# Redesigning a nanobody against the Act acyl carrier protein

The target is the Act minimal PKS acyl carrier protein from Actinomycetes.

Target sequence: MAVITLHDLAGVLTECAGADEDVVLTSESLDVTFTDLGYDSLALLETAATVQQRYGVTLSDDEVSEITTPREFLDLVNQSAVQAA

Starting nanobody, the first reference, numbered sequentially like the target: DVQLVESGGGLVHPGGSLRLSCAASGRTDDLSMMGWFRQAPGKDREFVAAIGWLLGRIYYADSVQGRFTISRDNDKNSVYLQMNSLKPEDTAVYYCAALVMIVDDDLVHYEEYWGRGTQVTVSS

Structure prediction before any mutation:
Amino acid sequence: MAVITLHDLAGVLTECAGADEDVVLTSESLDVTFTDLGYDSLALLETAATVQQRYGVTLSDDEVSEITTPREFLDLVNQSAVQAA
Amino acid sequence: DVQLVESGGGLVHPGGSLRLSCAASGRTDDLSMMGWFRQAPGKDREFVAAIGWLLGRIYYADSVQGRFTISRDNDKNSVYLQMNSLKPEDTAVYYCAALVMIVDDDLVHYEEYWGRGTQVTVSS
């Protein structure tokens, strides 16, 4: 499973959240909460479901509820993919 | 750079227990995951256990599930492996490993770091 990037996450957020404009995530937004970036919990839940399906990873509802920042999201998803080795 | 130092290895009888420790130092702000691999003589290095650094998600190899417990202490940048019900096939050099998230502009990749290893021997 390939490592997802900030660009990949931004794309899924755009698909699921219906953001006002194109979503751009950078190293500067890595530790900014999704709420502060303008996304509600429903958009985040849909994004998590889409990532699980698209990248073949499994995230529990409890884990998804703990995610607050793009860094936490990327780590959780990419860690799940790496452990398949 | 991250430096990893393992401790806690030794000789133990079958059915016994050992607790391994690994302390990380250096550039640890972006730790993503820490864990343990092992390598028996003449075999490939194999995954044992890992723990996600931020959210604490735990992973075990099937061969150790139910016998080994990984835990962490984020304040000490340390990871621990409690090894119970040890068997002769657990004999190996155990390596601490860490993944560090590197973000370069909008690109994400992971750098891996390894300790020197600590010997665990399970023998009558």
């Amino acid at each position: 499973m390939a490592v997802i990037t900030l660009h990949d996450l931004a794309g899924v957020l755009t698909e699921c959240a219906g953001a006002d404009e194109d979503v751009v995530l950078t190293s500067e937004s890595l530790d900014v909460t999704f709420t502060d970036l303008g996304y509600d919990s429903l958009a985040l839940l849909e994004t998590a479901a889409t990532v699980q399906q698209r990248y073949g990873v499994t995230l529990s509802d409890d884990e998804v509820s703990e995610i607050t920042t793009p860094r936490e999201f990327l780590d959780l998803v990419n860690q799940s993919a790496v452990q398949a080795a | 750079d991250v430096q990893l130092v393992e401790s806690g290895g030794g000789l133990v009888h079958p059915g016994g227990s050992l607790r391994l420790s690994c302390a990380a130092s250096g550039r640890t702000d972006d730790l993503s995951m820490m864990g343990w691999f092992r390598q028996a003589p003449g075999k490939d290095r194999e995954f044992v256990a890992a723990i996600g650094w931020l959210l604490g998600r735990i992973y075990y190899a099937d061969s150790v599930q139910g016998r080994f417990t990984i835990s962490r202490d984020n304040d000490k940048n340390s990871v621990y492996l409690q090894m119970n019900s040890l068997k002769p096939e657990d004999t190996a050099v155990y390596y601490c490993a860490a993944l560090v998230m590197i973000v370069d502009d909008d690109l994400v990749h992971y750098e891996e770091y390894w300790g020197r290893g600590t010997q665990v021997t399970v023998s009558s």

Every structure and every outcome described here is computed; no experiment has tested any of them.

## CDR2 and CDR3: positions 57, 101 and 108

The first variant combines R57Q in CDR2 with M101Y and V108Y in CDR3. It scores below the reference, so the starting nanobody stays in place. R57Q removes a positive charge, while the other two substitutions put large aromatic rings where there were a flexible and a compact nonpolar side chain. The model places neither the reference nor the variant reliably on the target, so no contact can explain the result, and the three effects cannot be separated.

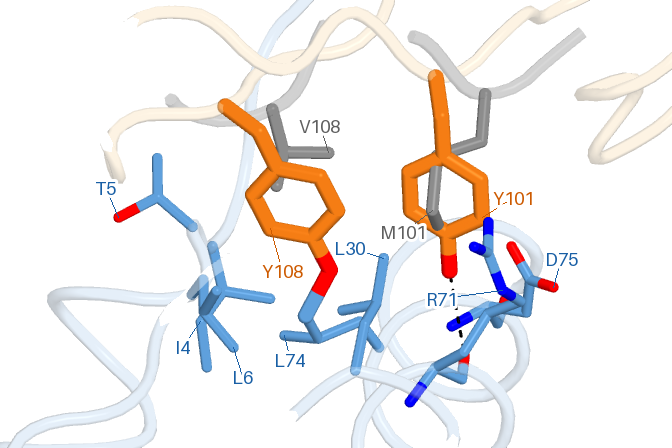
Close-up of V108Y and M101Y, with the old side chains gray, the new ones orange and the target's I4, T5, L6, L30, R71, L74 and D75 blue. The close-ups each come from a single predicted structure, whose polar contacts are dashed; the text goes by what most predictions agree on, which may be fewer bonds.

## All three CDRs: positions 32, 59, 106 and their neighbours

The next variant carries S32Y in CDR1, Y59F in CDR2 and D106G in CDR3. This set is also predicted to be damaging, and the reference is unchanged. S32Y swaps a small polar residue for a bulky aromatic one, Y59F drops a hydroxyl group, and D106G removes a whole charged side chain. Without a dependable placement before or after, the model does not show which of these losses matters.

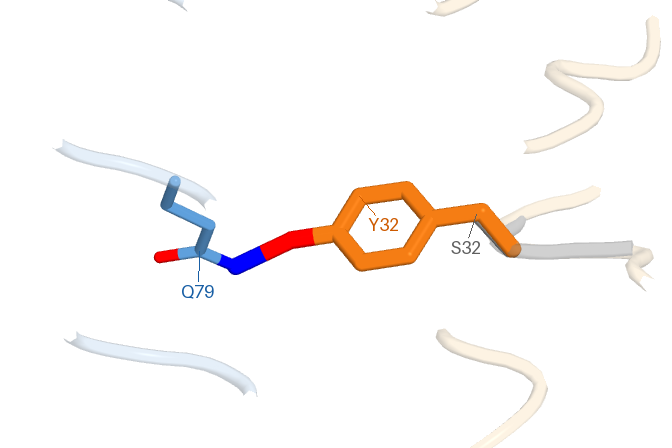
Close-up of S32Y, with the old binder laid onto the new pose and the target's Q79 drawn.

Another variant joins S32M in CDR1, L55K in CDR2 and Y110H in CDR3. It ranks lower than the reference and is set aside. Here a polar side chain becomes nonpolar, a nonpolar one becomes positively charged, and a tyrosine gives way to a smaller ring. Again the binder's position on the target is too uncertain for contacts to account for the drop.

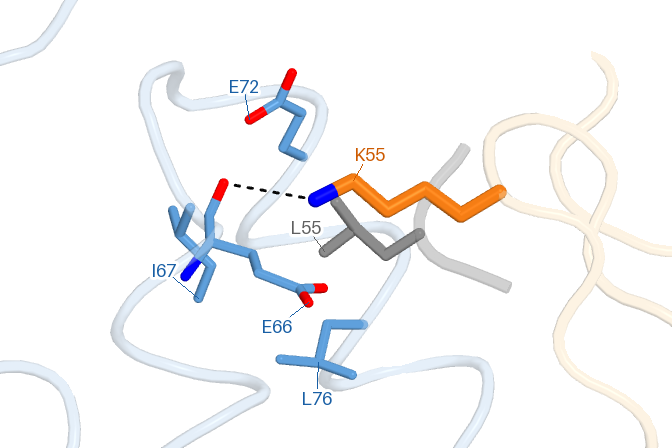
Close-up of L55K, with the target's E66, I67, E72 and L76 drawn.

## CDR3 at position 107

L107D is tried alone, replacing a nonpolar CDR3 side chain with a negatively charged one. The substitution is predicted to be advantageous, and the variant becomes the reference. The model now gives D107 a location, lightly touching the target's T5, L6 and H7. A likely reason is polarity: T5 and H7 offer polar groups that aspartate can suit better than leucine. The contact is slight, however, and the old one is unknown.

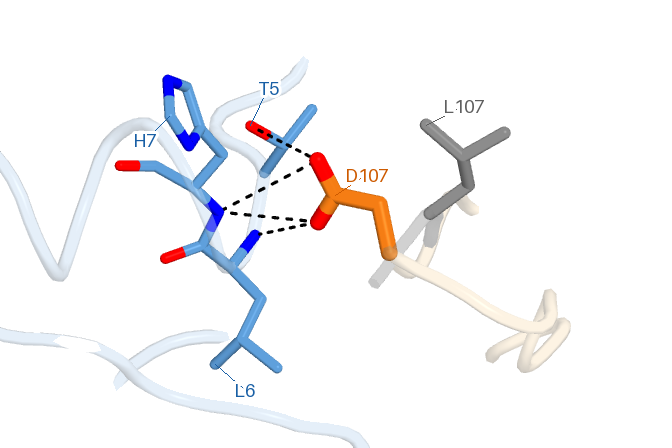
Close-up of L107D, with the target's T5, L6 and H7 drawn.

## CDR1 and the middle of CDR3

D30N and M33L in CDR1 are now combined with V103D in CDR3. The variant scores above the reference and replaces it. At position 30, a salt bridge with the target's R71 becomes a hydrogen bond. At position 33, methionine rests against the target's Q79, and leucine reaches both Q79 and V82. At position 103, valine's contact with the target's L30 gives way to a faint one between aspartate and S27.

Elsewhere, binder F37 meets V82, R57 meets L76, and Y59 gains a hydrogen bond to Q79. The added nonpolar contact at L33 may help, but three substitutions arrive together and none can claim the gain.

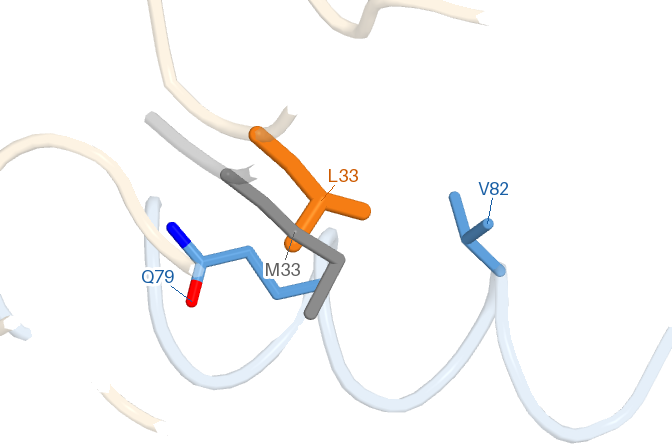
Close-up of M33L, with the target's Q79 and V82 drawn.

V108Y returns, this time by itself. It is predicted to be severely damaging, and the reference stands. In the reference, V108 shares a backbone-to-backbone hydrogen bond with the target's L6, and its side chain nestles against L6, S27 and L30. With tyrosine, the model loses any reliable placement of the binder. Size is the probable problem: valine is compact, and the much larger ring may not fit among these residues.

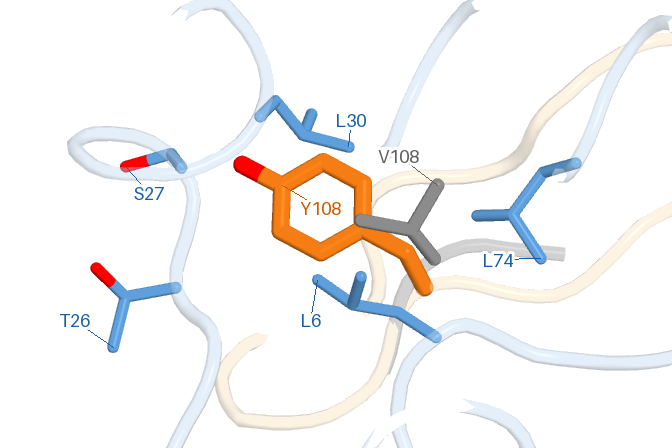
Close-up of V108Y, with the target's L6, T26, S27, L30 and L74 drawn.

D103L next exchanges the new aspartate for a nonpolar side chain. It is predicted to be tolerated, with a score level with the reference, which is kept. D103 only grazes the target's S27; L103 grazes S27 and L30. Leucine suits L30 better in polarity, but both contacts are marginal, which probably explains why the exchange changes so little.

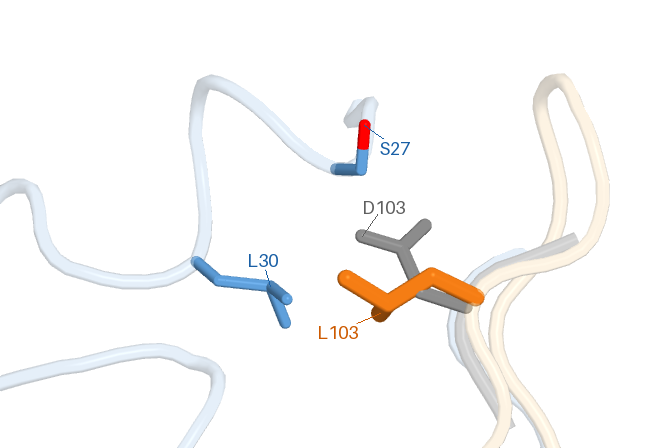
Close-up of D103L, with the target's S27 and L30 drawn.

## CDR2 and CDR3 along the helix from L74 to Q83

One variant combines L55F in CDR2 with L99I and Y110L in CDR3. Its score falls far below the reference, which does not change. Before the substitutions, L55 lightly touches the target's E72, while L99 lies against N78, Q79 and V82. Y110 contacts L74 and N78 and makes hydrogen bonds to both the side chain and the backbone of D75.

Afterwards the binder has no trustworthy position. Leucine at 110 cannot form the side-chain hydrogen bonds that tyrosine makes, a plausible part of the loss, but the other two substitutions may contribute.

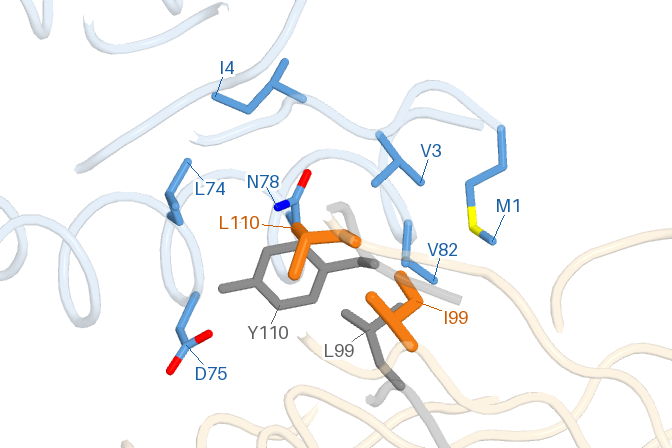
Close-up of Y110L and L99I, with the target's M1, V3, I4, L74, D75, N78 and V82 drawn.

Y59D in CDR2 and Y110D in CDR3 replace two tyrosines with aspartates. Together they leave the score about where it was, and the reference stays. D59 keeps the hydrogen bond to the target's Q79 and the contact with Q83. D110 forms a hydrogen bond to N78 but sits near D75, which has the same negative charge.

Other contacts shift too. Binder L55 reaches L76, and R57 settles against Q79 with a backbone hydrogen bond to it. In exchange, S32 loses its hydrogen bonds to Q79, and R57 loses a salt bridge with E66. These gains and losses may offset one another.

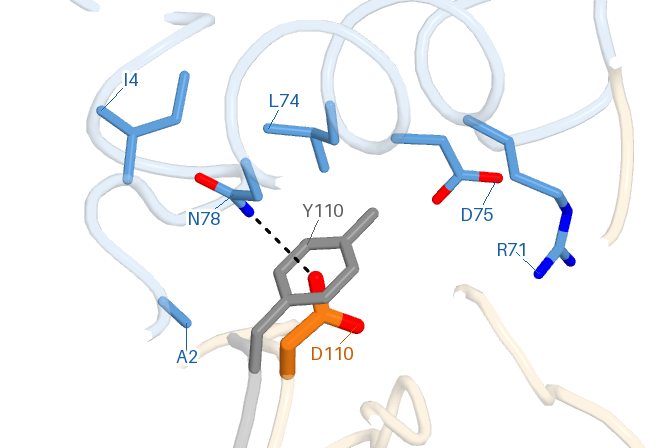
Close-up of Y110D, with the target's A2, I4, R71, L74, D75 and N78 drawn.

The same two positions are then changed to Y59H and Y110N. This pair is predicted to weaken binding greatly, so both tyrosines remain in the reference. The substitutions replace Y59, which touches the target's Q79 and Q83, and Y110, which holds L74, D75 and N78. No dependable arrangement takes their place. Both new side chains are smaller than tyrosine, which may cost contact area, yet the aspartate pair is smaller too and holds level. The contacts do not explain that difference.

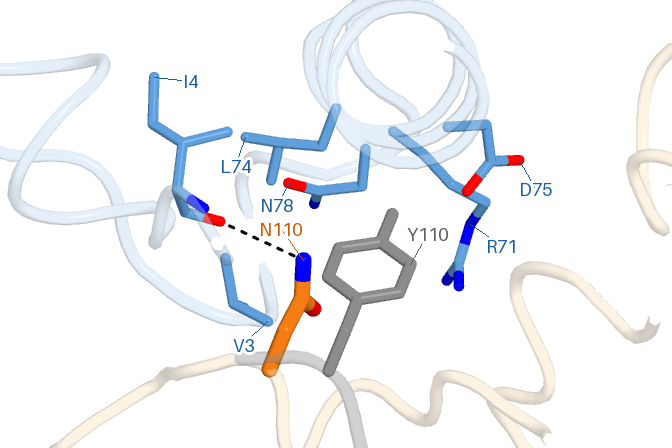
Close-up of Y110N, with the target's V3, I4, R71, L74, D75 and N78 drawn.

## The end of CDR3: position 112

E112L replaces a negative charge with a nonpolar side chain near the end of CDR3. It is predicted to strengthen binding, and the variant becomes the reference. E112 rests against the target's M1, whereas L112 turns to V82. Binder Y110 also gains contact with the side chain of D75. Matching polarity is the likely reason: leucine can bury itself against valine without the cost of burying a charge.

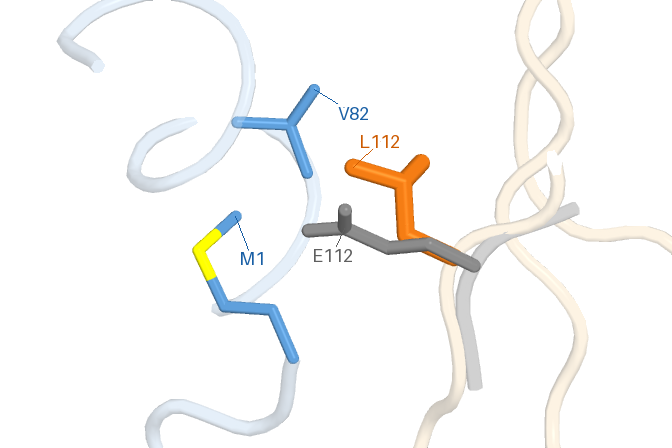
Close-up of E112L, with the target's M1 and V82 drawn.

L112P then tests a smaller nonpolar residue at the same place. It scores below the reference, and leucine is retained. P112 gives up V82 for a glancing touch on the target's M1, and binder L99 loses its contact with Q79. Proline's smaller side chain probably fills this spot less well than leucine's.

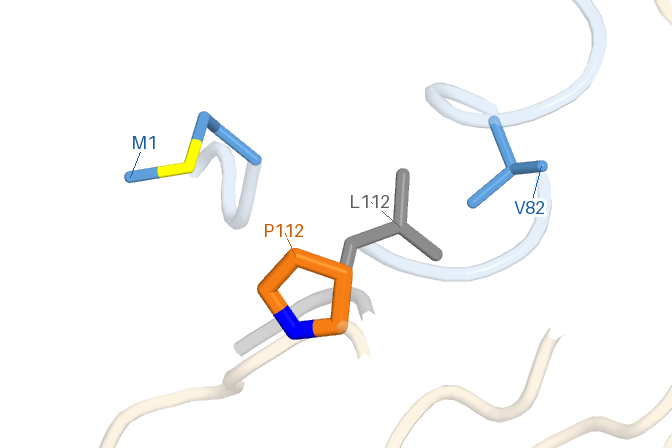
Close-up of L112P, with the target's M1 and V82 drawn.

## CDR1 position 30 and CDR3 position 105

This variant pairs N30D, which restores the starting residue in CDR1, with D105G in CDR3. It ranks above the reference and takes its place. D30 regains a salt bridge with the target's R71 where asparagine has a hydrogen bond. Position 105 has no lasting contact with the target either before or after.

Nearby, D106 gains a backbone hydrogen bond to H7, and D107 gains one through its side chain. Opposite charges at D30 and R71 offer a reasonable explanation, but the pair is not separated. The earlier D30N also belongs to a set that scores higher, so position 30 has no clear verdict.

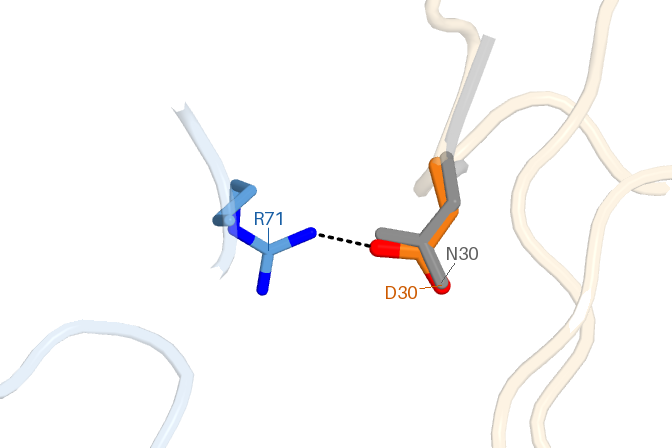
Close-up of N30D, with the target's R71 drawn.

## CDR2 and CDR3: positions 57, 103 and 110

R57H in CDR2 is combined with Y110E in CDR3. The variant is predicted to be damaging and is not carried forward. R57 contacts the target's E63 and L76, makes a hydrogen bond to the backbone of E63 and forms a salt bridge with E66. H57 keeps only E63 and a hydrogen bond to E66. At 110, glutamate retains N78 but loses tyrosine's hydrogen bonds to D75.

Binder L55, Y59 and H109 pick up contacts with L76, E63 and T5, while L33, Y59 and D106 lose theirs with V82, Q79 and H7. Repulsion between E110 and D75 may contribute, although the level score of the earlier Y59D/Y110D variant shows that such a charge clash need not be decisive.

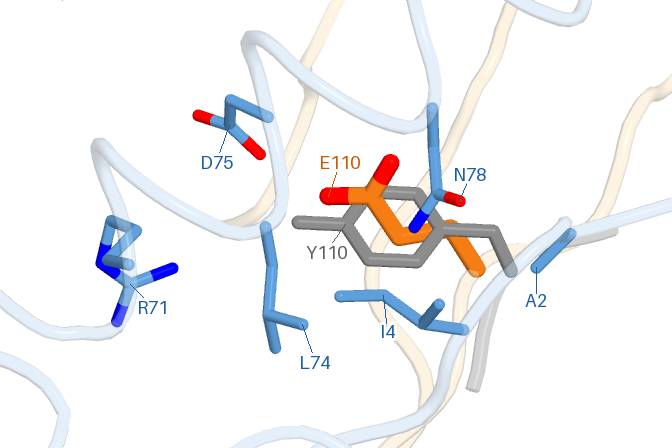
Close-up of Y110E, with the target's A2, I4, R71, L74, D75 and N78 drawn.

D103L and Y110L, both in CDR3, are next made together. They drop the score far below the reference, which is unchanged. D103 now has a hydrogen bond to the target's S27, which leucine replaces with weak touches on S27 and L30. L110 keeps N78 but loses L74 and every contact with D75.

Binder F37 gains A85, but L55, Y59 and D106 lose E72, Q79 and H7. Since D103L alone is tolerated in an earlier reference, the loss of tyrosine's polar contacts is the stronger suspect, though not an isolated cause.

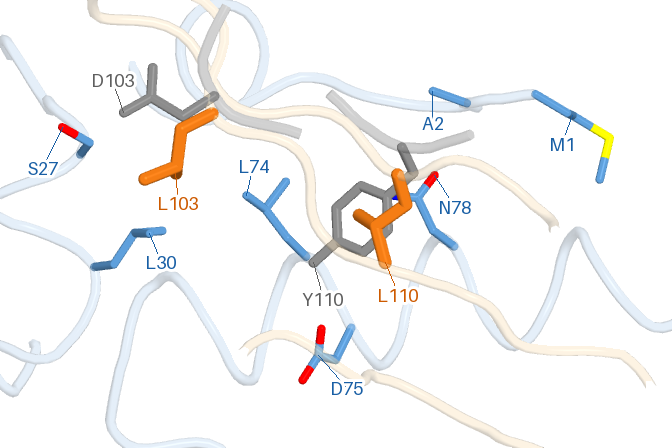
Close-up of Y110L and D103L, with the target's M1, A2, S27, L30, L74, D75 and N78 drawn.

## CDR3 at position 100

V100I adds a little nonpolar bulk in CDR3. The substitution is predicted to be neutral, and valine stays in the reference. Neither side chain has a lasting contact with the target, which fits the lack of any real change.

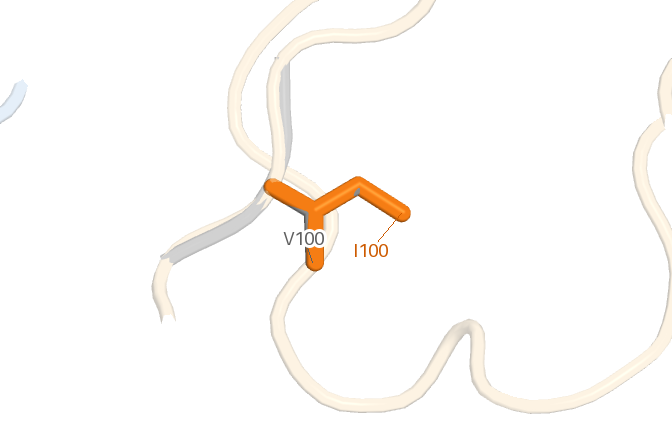
Close-up of V100I, where no target residue is close enough to be drawn.

## CDR2 and CDR3: positions 54, 55 and 109

L55G in CDR2 is paired with H109S in CDR3. The variant is predicted to be advantageous and becomes the reference. L55 touches the target's E72, and glycine gives that up. H109 brushes T5, while S109 brushes V3 and T5.

Binder F37 gains A85, Y59 gains S80, and D106 gains a hydrogen bond to H7. Against this, D30 loses its salt bridge with R71, L54 loses contact with R71, and R57 loses E63. A nonpolar leucine beside a charged glutamate is probably a poor match and cheap to lose, but the contacts do not fully explain the gain or divide it between the two substitutions.

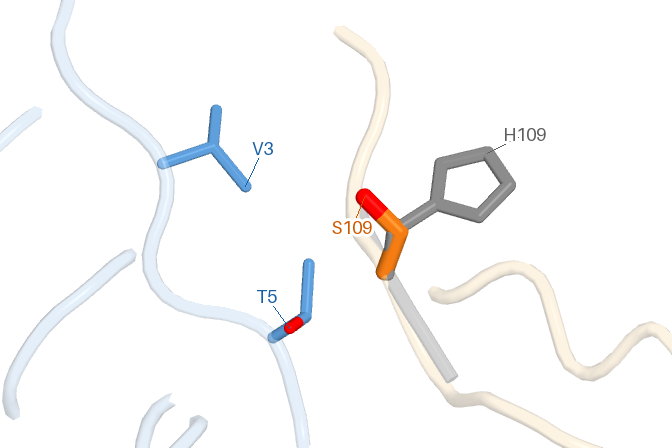
Close-up of H109S, with the target's V3 and T5 drawn.

L54S replaces the neighbouring CDR2 leucine with a small polar residue. It scores level with the reference, which keeps L54. Neither side chain holds a lasting contact with the target, so a small effect is unsurprising. A new backbone-to-backbone hydrogen bond between binder D106 and the target's S27 brings no visible benefit.

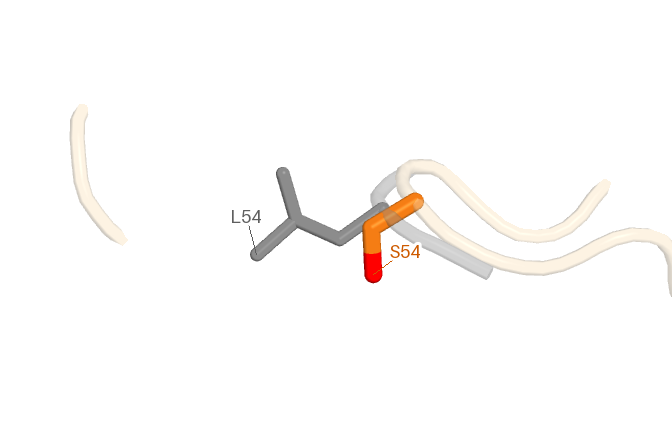
Close-up of L54S, where no target residue is close enough to be drawn.

## What this target wants from a binder

The best design overall is the L55G/H109S variant. Relative to the starting nanobody it carries M33L, L55G, V103D, D105G, L107D, H109S and E112L, and it is predicted to be far better, with a confidently modelled interface.

Final nanobody: DVQLVESGGGLVHPGGSLRLSCAASGRTDDLSLMGWFRQAPGKDREFVAAIGWLGGRIYYADSVQGRFTISRDNDKNSVYLQMNSLKPEDTAVYYCAALVMIDDGDDVSYELYWGRGTQVTVSS

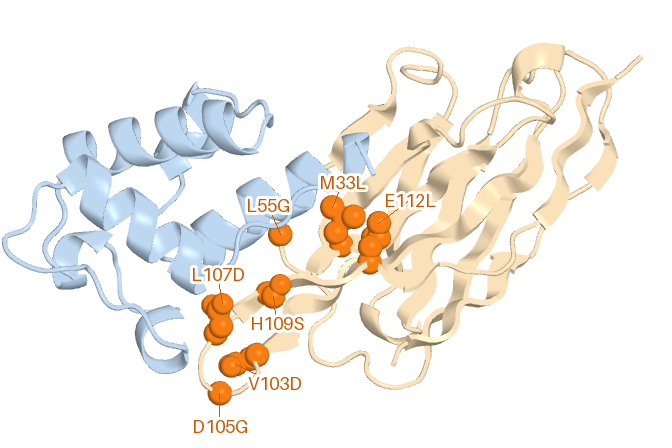
The whole final complex, with the target pale blue, the binder pale orange and the side chains that differ from the start shown as orange spheres.

The predictions favor a binder that combines a nonpolar core with well-placed polar groups. On the target's helix from L74 to Q83, L33, L99 and framework F37 supply nonpolar contacts around V82, with F37 also reaching A85. S32, R57 and Y59 work around Q79, the first two through hydrogen bonds. Changes at 32, 57, 59 and 99 never score higher, but they are always tested in company, so keeping these residues is a cautious choice rather than a proven need.

Position 110 favors tyrosine, which combines contact with L74 and N78 and hydrogen bonds to D75. Every set replacing it with leucine, asparagine, histidine or glutamate scores lower. Aspartate holds level alongside Y59D, so it may be tolerated, but it offers no gain.

Position 108 calls for a compact nonpolar side chain. Valine fits beside L6, L30 and L74, and tyrosine is the clearest substitution to avoid, since it is severely damaging when tested alone. Position 107 favors aspartate over leucine, and in the final model it makes hydrogen bonds to T5 and H7. D106 also reaches H7 and is worth keeping, although its only replacement, glycine, is tested within a set.

Position 112 favors leucine over both glutamate and proline, each comparison made singly. Position 55 appears not to need a large side chain: the sets with lysine and phenylalanine score lower and the one with glycine scores higher, though none isolates it. Positions 54, 100 and 103 accept the single changes tried there with little effect, so they are less promising places to seek a large predicted gain.